# Binder substitutions against an SGNH/GDSL hydrolase family protein

An arginine near the end of a target helix stood out at this site, a positive charge beside a largely hydrophobic surface. The target was an SGNH/GDSL hydrolase family protein from Pseudomonadota, possibly a single domain of it, and the binder was a 93-residue minibinder. All structures and outcomes came from computational prediction of the interface, not from measurement.

Target sequence: MAGLGFRQLAEQTRARGVRIIGATLPPFEGALPDTPLDNYYHPDKDVLRRQLNDWIRHSGTFDAVTDFDAVLRDPQHPARMAPPFDSGDHLHPGDAGNRAMAGAVDLDALFAGDAPGAP

Starting binder: SFILLVAFSSKKIAEDFKKELRSKGFDADIVAILKSKNGDDDDDDDDGNYLSMVSIKVDDDDLEELFEVILDFIEDAQEKDDPRFFIIVLIQL

A model of the two together, with the target as the first chain:
């Protein structure tokens, strides 16, 4: 995944008593359509994205997971950001998408792990 | 590359953090996210569960340095005030 160094950084973060939260990667099919980067998206990147998201959700590397993929994706087209959340470039969330991401950050759940039962 | 979101319960600390990161050459910005789950009482000026987030875009080569700066800063802040800090990591393909 992001290499051996990232796993060590996550471990060092937790050793200092700081929570490290993995955020899943939202979909980005069609990204940057009116730019020189209009080939930014490739189906192989979506395969990698889904593999990374599985690792983020299930590997035990992170203290908690914020599932931005599930929040922002189009349920009818899971490789695409849902249109209401899209800023228009199919990569960056707009105002509604940013509000949906903020709502997915559960402050009580993130802080609860620091109080009871914390090492 | 990565985008890190570091959350603080204090805007003052978040501003100090942003300045520290920028002084070391990192691309840091304040992103204010207002969130009130158990602070729905609305009886004052929204002091409860609001977060000030600093967003940092960083290349893979600089990630280790960035974590060291973050953790050193948080260690100092934890000694002063509220220890409720967390890092949200977004991986960018």
């Amino acid at each position: 995944m992001a290499g051996l160094g990232f796993r060590q950084l996550a471990e060092q973060t937790r050793a200092r008593g700081v929570r490290i939260i993995g955020a899943t990667l939202p979909p980005f099919e069609g990204a940057l359509p009116d730019t020189p980067l209009d080939n930014y998206y490739h189906p192989d990147k979506d395969v990698l994205r889904r593999q990374l998201n599985d690792w983020i959700r299930h590997s035990g590397t992170f203290d908690a997971v914020t599932d931005f993929d599930a929040v922002l994706r189009d349920p009818q087209h899971p490789a695409r950001m849902a249109p209401p959340f899209d800023s228009g470039d199919h990569l960056h969330p707009g105002d509604a998408g940013n509000r949906a991401m903020a709502g997915a950050v559960d402050l009580d759940a993130l802080f609860a792990g620091d109080a009871p039962g914390a090492p | 590359s990565f985008i890190l979101l570091v959350a603080f319960s204090s805007k003052k600390i978040a501003e100090d953090f942003k300045k520290e990161l920028r002084s070391k050459g990192f691309d840091a910005d304040i992103v204010a996210i207002l969130k009130s789950k158990n602070g729905d009482d609305d009886d004052d000026d929204d002091d409860g569960n609001y977060l000030s987030m600093v967003s940092i875009k960083v290349d893979d080569d600089d990630l280790e340095e960035l974590f060291e700066v973050i953790l050193d800063f948080i260690e100092d802040a934890q000694e002063k005030d509220d220890p409720r800090f967390f890092i949200i990591v977004l991986i960018q393909l």

In the starting model, the binder's fourth strand paired with the target strand around Ile21, and its second helix lay against target Phe6, Leu9 and Arg16. Each mutant was made from the current lead, initially the starting binder, and compared with it.

## The second helix and neighboring strands

With E75D, predicted binding persisted essentially unchanged, and the substitution was not kept. Glu75, on the binder's second helix, had only grazed target Arg16, whereas the shorter Asp75 formed a salt bridge with it. Packing shifted along the helix, which may have offset that gain: binder Leu71 reached target Leu9 and Gln12, but binder Leu63 and Glu64 left Leu9, and Phe67 left target Ile20.

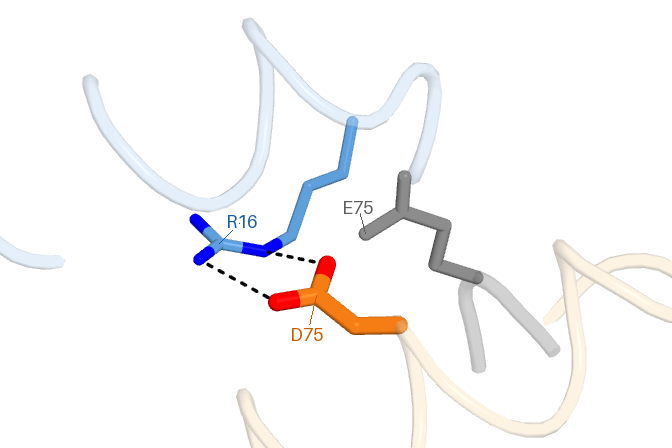
E75D beside target Arg16, with the old side chain gray, the new one orange and target residues blue. In every panel, a dashed line is a polar contact in that particular model; the text goes by what most predictions agree on, which may be fewer bonds.

F67V presumably made the binder inferior to the current lead. Phe67, on the same helix, had rested on target Phe6, Leu9 and Ile20, and the mutant could not be placed confidently. Valine was probably too short to span that hydrophobic patch, and it is also a poor helix former.

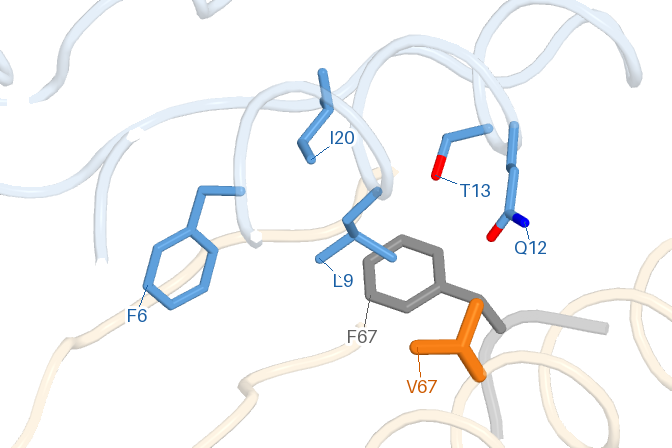
F67V with target Phe6, Leu9, Gln12, Thr13 and Ile20.

When K35I+I87W was modeled, the complex was strongly destabilized, and no reliable pose emerged. Lys35, on the binder's second strand, had only brushed the target. Ile87, on the fourth, had packed on target Val18 and made backbone hydrogen bonds with Arg19 and Ile21. A bulky tryptophan could have disturbed that pairing, but neither substitution was tested alone.

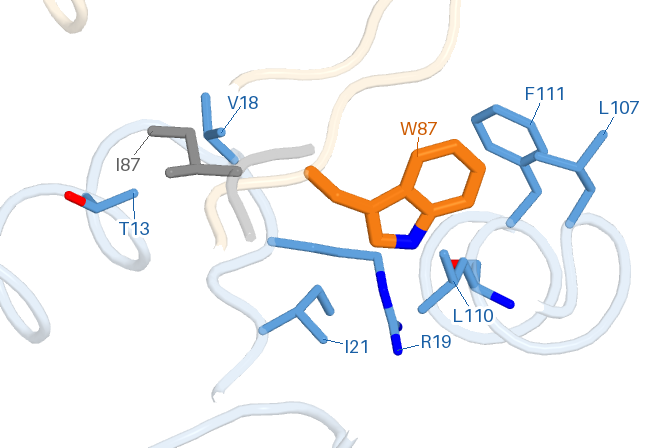
I87W laid onto the earlier design's pose, with target Thr13, Val18, Arg19, Ile21, Leu107, Leu110 and Phe111.

L51V left computed binding about the same and was set aside. On the binder's third strand, Leu51 had touched target Leu107, and Val51 touched both Leu107 and Phe111. Binder Ser36 gained a hydrogen bond to target Asp108, while binder Ile88 lost target Val105. Either aliphatic side chain seemed adequate here.

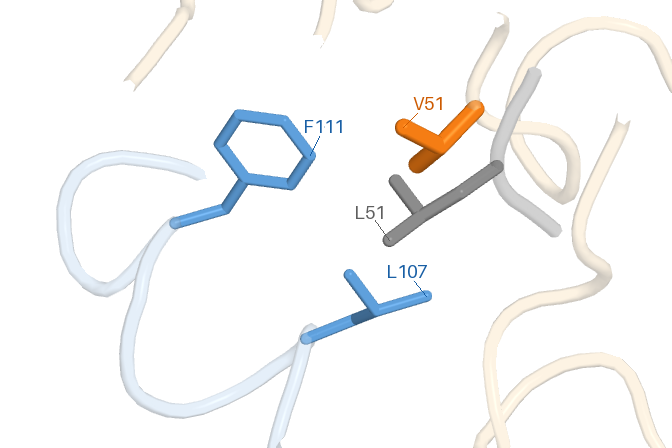
L51V with target Leu107 and Phe111.

## The C-terminus and the loop before the fourth strand

Q92S+L93M was predicted to bind less well than the current lead, and its placement was uncertain. Binder Gln92 had made no steady contact, but the terminal Leu93 had sat among target Leu25, Phe28, Leu48, Arg49 and Leu52. Flexible methionine may have filled that pocket less snugly, although the serine could also have contributed.

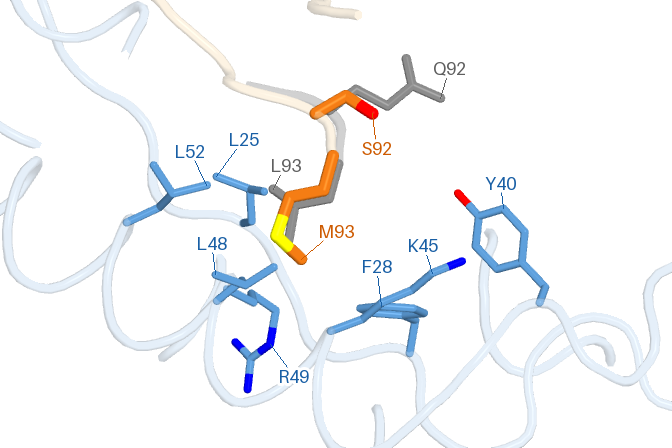
Q92S+L93M with target Leu25, Phe28, Tyr40, Lys45, Leu48, Arg49 and Leu52.

Modeling R84Y destabilized the complex. Arg84, in the binder loop before the fourth strand, had leaned on target Phe111, and the tyrosine mutant gave no dependable pose. An aromatic ring apparently could not replace a flexible, positively charged side chain.

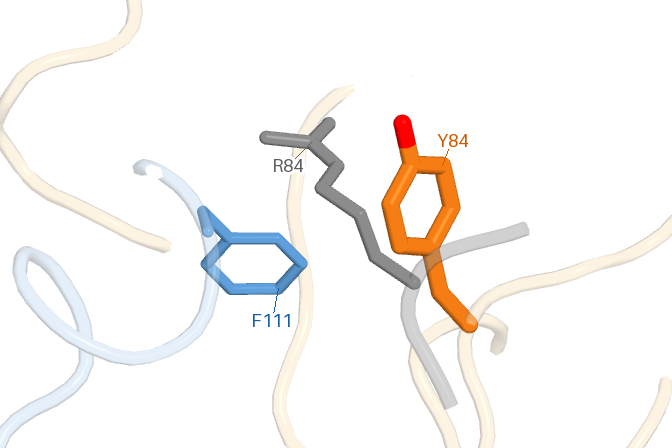
R84Y beside target Phe111.

With R84E, the predicted interaction weakened sharply, again without a trustworthy pose. Glutamate reversed the charge next to target Phe111, and the acidic Asp114 lay nearby on the target. Repulsion would explain why charge reversal cost more than neutral tyrosine had.

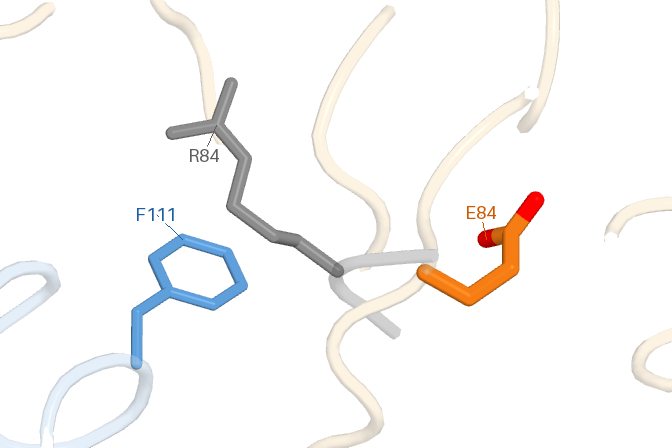
R84E laid onto the earlier design's pose, beside target Phe111.

## The patch around target Phe6

L63W presumably left the binder weaker than the current lead. Leu63, on the second helix, had packed against target Phe6 and Leu9, and the mutant's position could not be settled. Tryptophan kept the hydrophobic character but may have been too large.

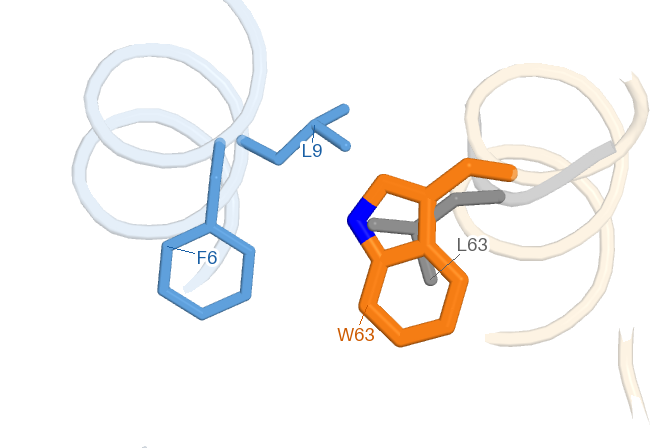
L63W laid onto the earlier design's pose, with target Phe6 and Leu9.

L63A+F67L greatly destabilized the modeled complex, leaving no credible pose. Both substitutions shrank binder side chains that had covered target Phe6 and Leu9. Their separate costs were unknown, but alongside F67V and L63W, the result suggested that this patch needed closely matched hydrophobic volume.

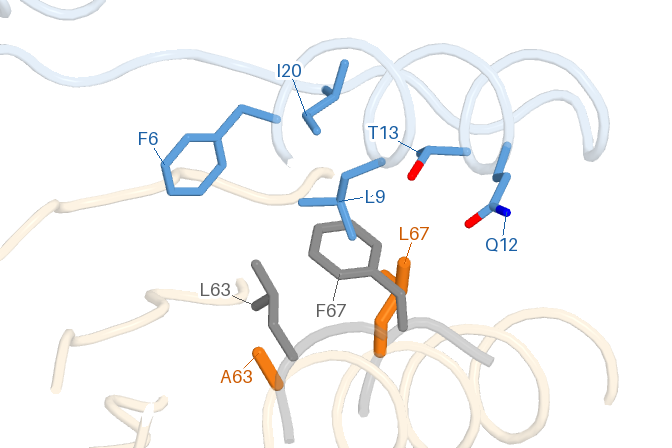
L63A+F67L with target Phe6, Leu9, Gln12, Thr13 and Ile20.

## The periphery and the terminal pocket

On applying K37Y, expected binding fell steeply and the pose became uncertain. Lys37, in a binder loop, had held no steady contact with the target, so the contacts did not explain the loss.

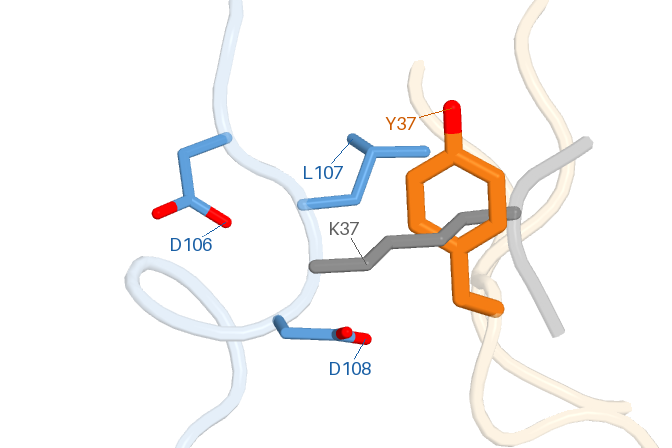
K37Y with target Asp106, Leu107 and Asp108.

L93W gave a poorer predicted binder than the current lead, with no secure placement. The binder's terminal leucine had nestled against target Leu25, Phe28, Leu48 and Leu52, and the broad indole ring probably fitted that space badly.

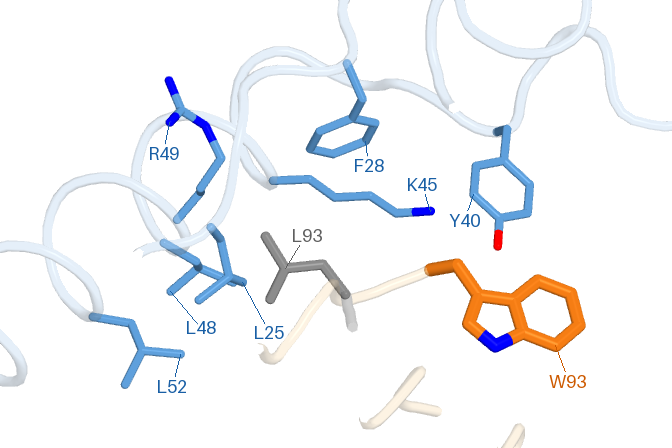
L93W with target Leu25, Phe28, Tyr40, Lys45, Leu48, Arg49 and Leu52.

When L93K was modeled, the complex was severely destabilized and could not be reliably positioned. Lysine would have brought a positive charge into the same greasy pocket, close to target Arg49. Charge therefore seemed more damaging there than extra bulk.

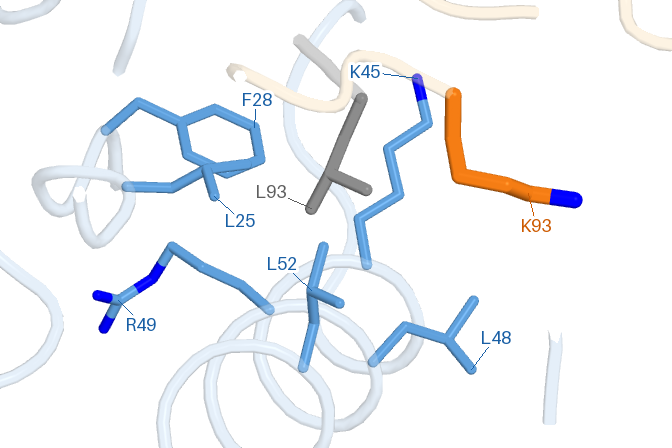
L93K with target Leu25, Phe28, Lys45, Leu48, Arg49 and Leu52.

K57S had little effect on predicted binding and was not retained. Neither lysine nor serine at this position on the binder's third strand touched the target steadily. Binder Ile88 lost its contact with target Val105, at no evident cost.

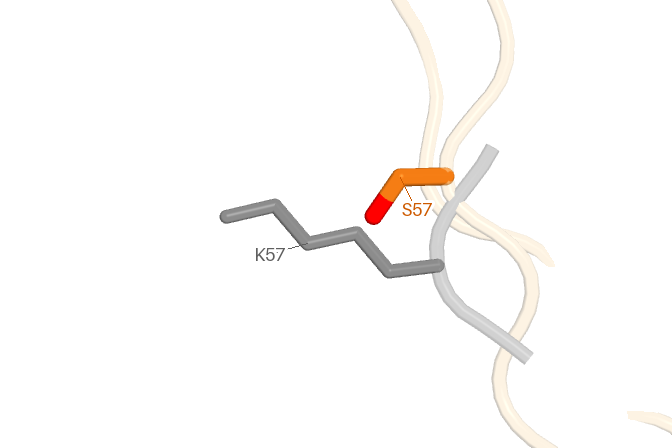
K57S, with no target residue close enough to be drawn.

## The surfaces at target Phe111 and Arg16

F8V+R84K presumably made the binder superior to the current lead, and it became the new lead. Position 8, on the binder's first strand, had no steady target contact before or after. Lys84 only skimmed target Phe111, where arginine had packed, and binder Leu71 lost its backbone hydrogen bond to target Arg16. These contacts did not explain the gain, and neither substitution could be credited alone. Unlike tyrosine and glutamate, however, lysine preserved the positive charge near target Asp114.

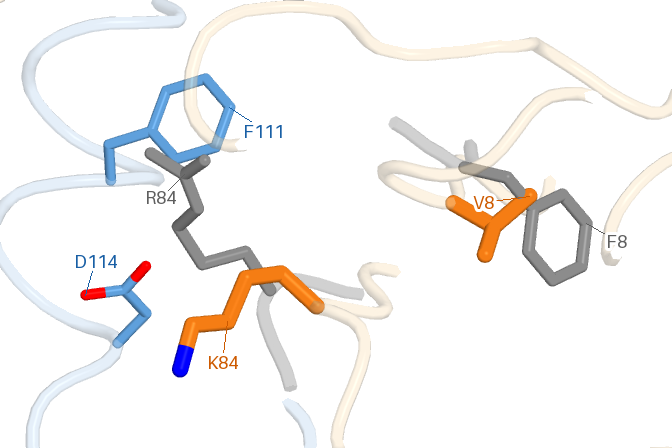
F8V+R84K with target Phe111 and Asp114.

Adding F86S stabilized the modeled complex, and it was carried forward. In the current lead, Phe86 on the fourth strand had packed on target Arg19, Leu110 and Phe111. Ser86 still touched the latter two and added a hydrogen bond to the Leu110 backbone. Binder Ala7 reached target Phe111, and binder Ile88 traded target Val105 for Leu110. Removing the ring may have let the surfaces settle closer while the hydroxyl satisfied a backbone group.

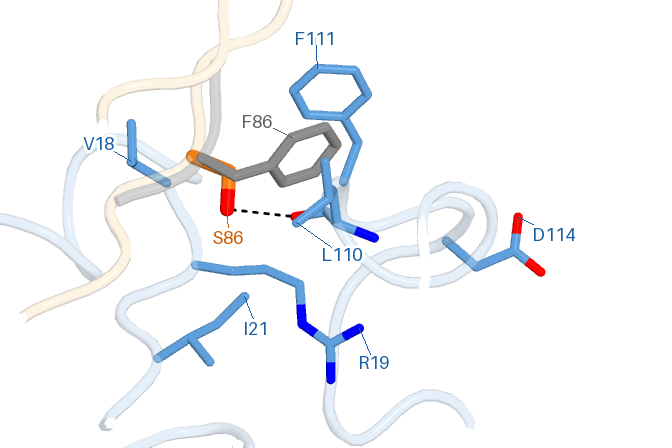
F86S with target Val18, Arg19, Ile21, Leu110, Phe111 and Asp114.

When E75D was applied to this lead, predicted binding strengthened, and the substitution was kept. Glu75 already formed a salt bridge with target Arg16 here, and Asp75 maintained it, while binder Leu51 gained contact with target Leu110. The substitution had been neutral in the starting binder, so its benefit seemed to depend on the surrounding interface, perhaps through a slightly different seating of the binder.

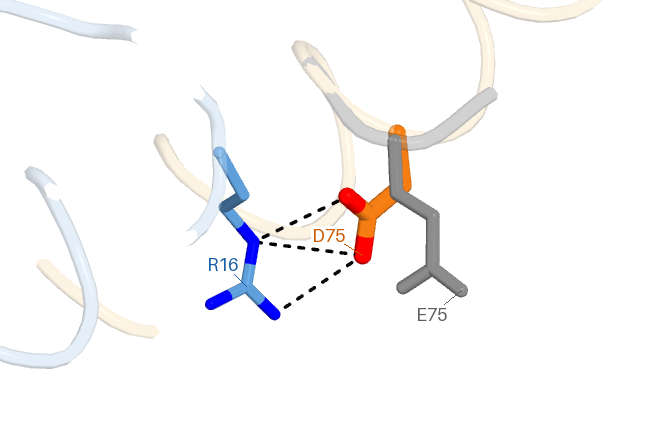
E75D in the lead carrying F8V+R84K+F86S, beside target Arg16.

## The assembled interface

The best design carried F8V+E75D+R84K+F86S. It was predicted to bind far better than the starting binder, and its interface was modeled with confidence.

Final binder: SFILLVAVSSKKIAEDFKKELRSKGFDADIVAILKSKNGDDDDDDDDGNYLSMVSIKVDDDDLEELFEVILDFIDDAQEKDDPKFSIIVLIQL

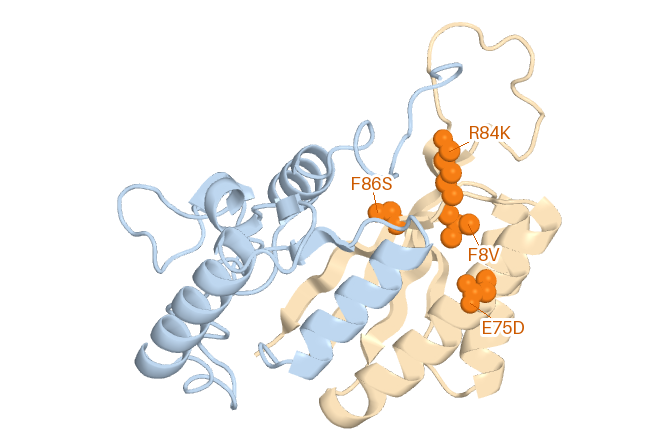
The whole final complex, with the target pale blue, the binder pale orange and side chains differing from the start as orange spheres.

The predictions favored a paired strand flanked by well-fitted hydrophobic side chains. Binder Ile87 and Val89, both branched residues suited to strands, made backbone hydrogen bonds along target Arg19, Ile21 and Ala23. Binder Leu63 and Phe67 covered the patch around target Phe6, and Leu93 filled the pocket by target Phe28.

At the edges, the models favored aspartate at binder position 75 for target Arg16, and a small hydroxyl side chain at 86 for the target Leu110 backbone. They also favored a positive charge at binder position 84, where lysine formed a salt bridge with target Asp114 in the final model.

The predictions argued against shrinking binder Phe67, placing tryptophan at 63 or 93, putting lysine at 93, and using glutamate or tyrosine at 84. Tyrosine at binder position 37 was also disfavored, so a lack of steady contacts did not make a position safe to change.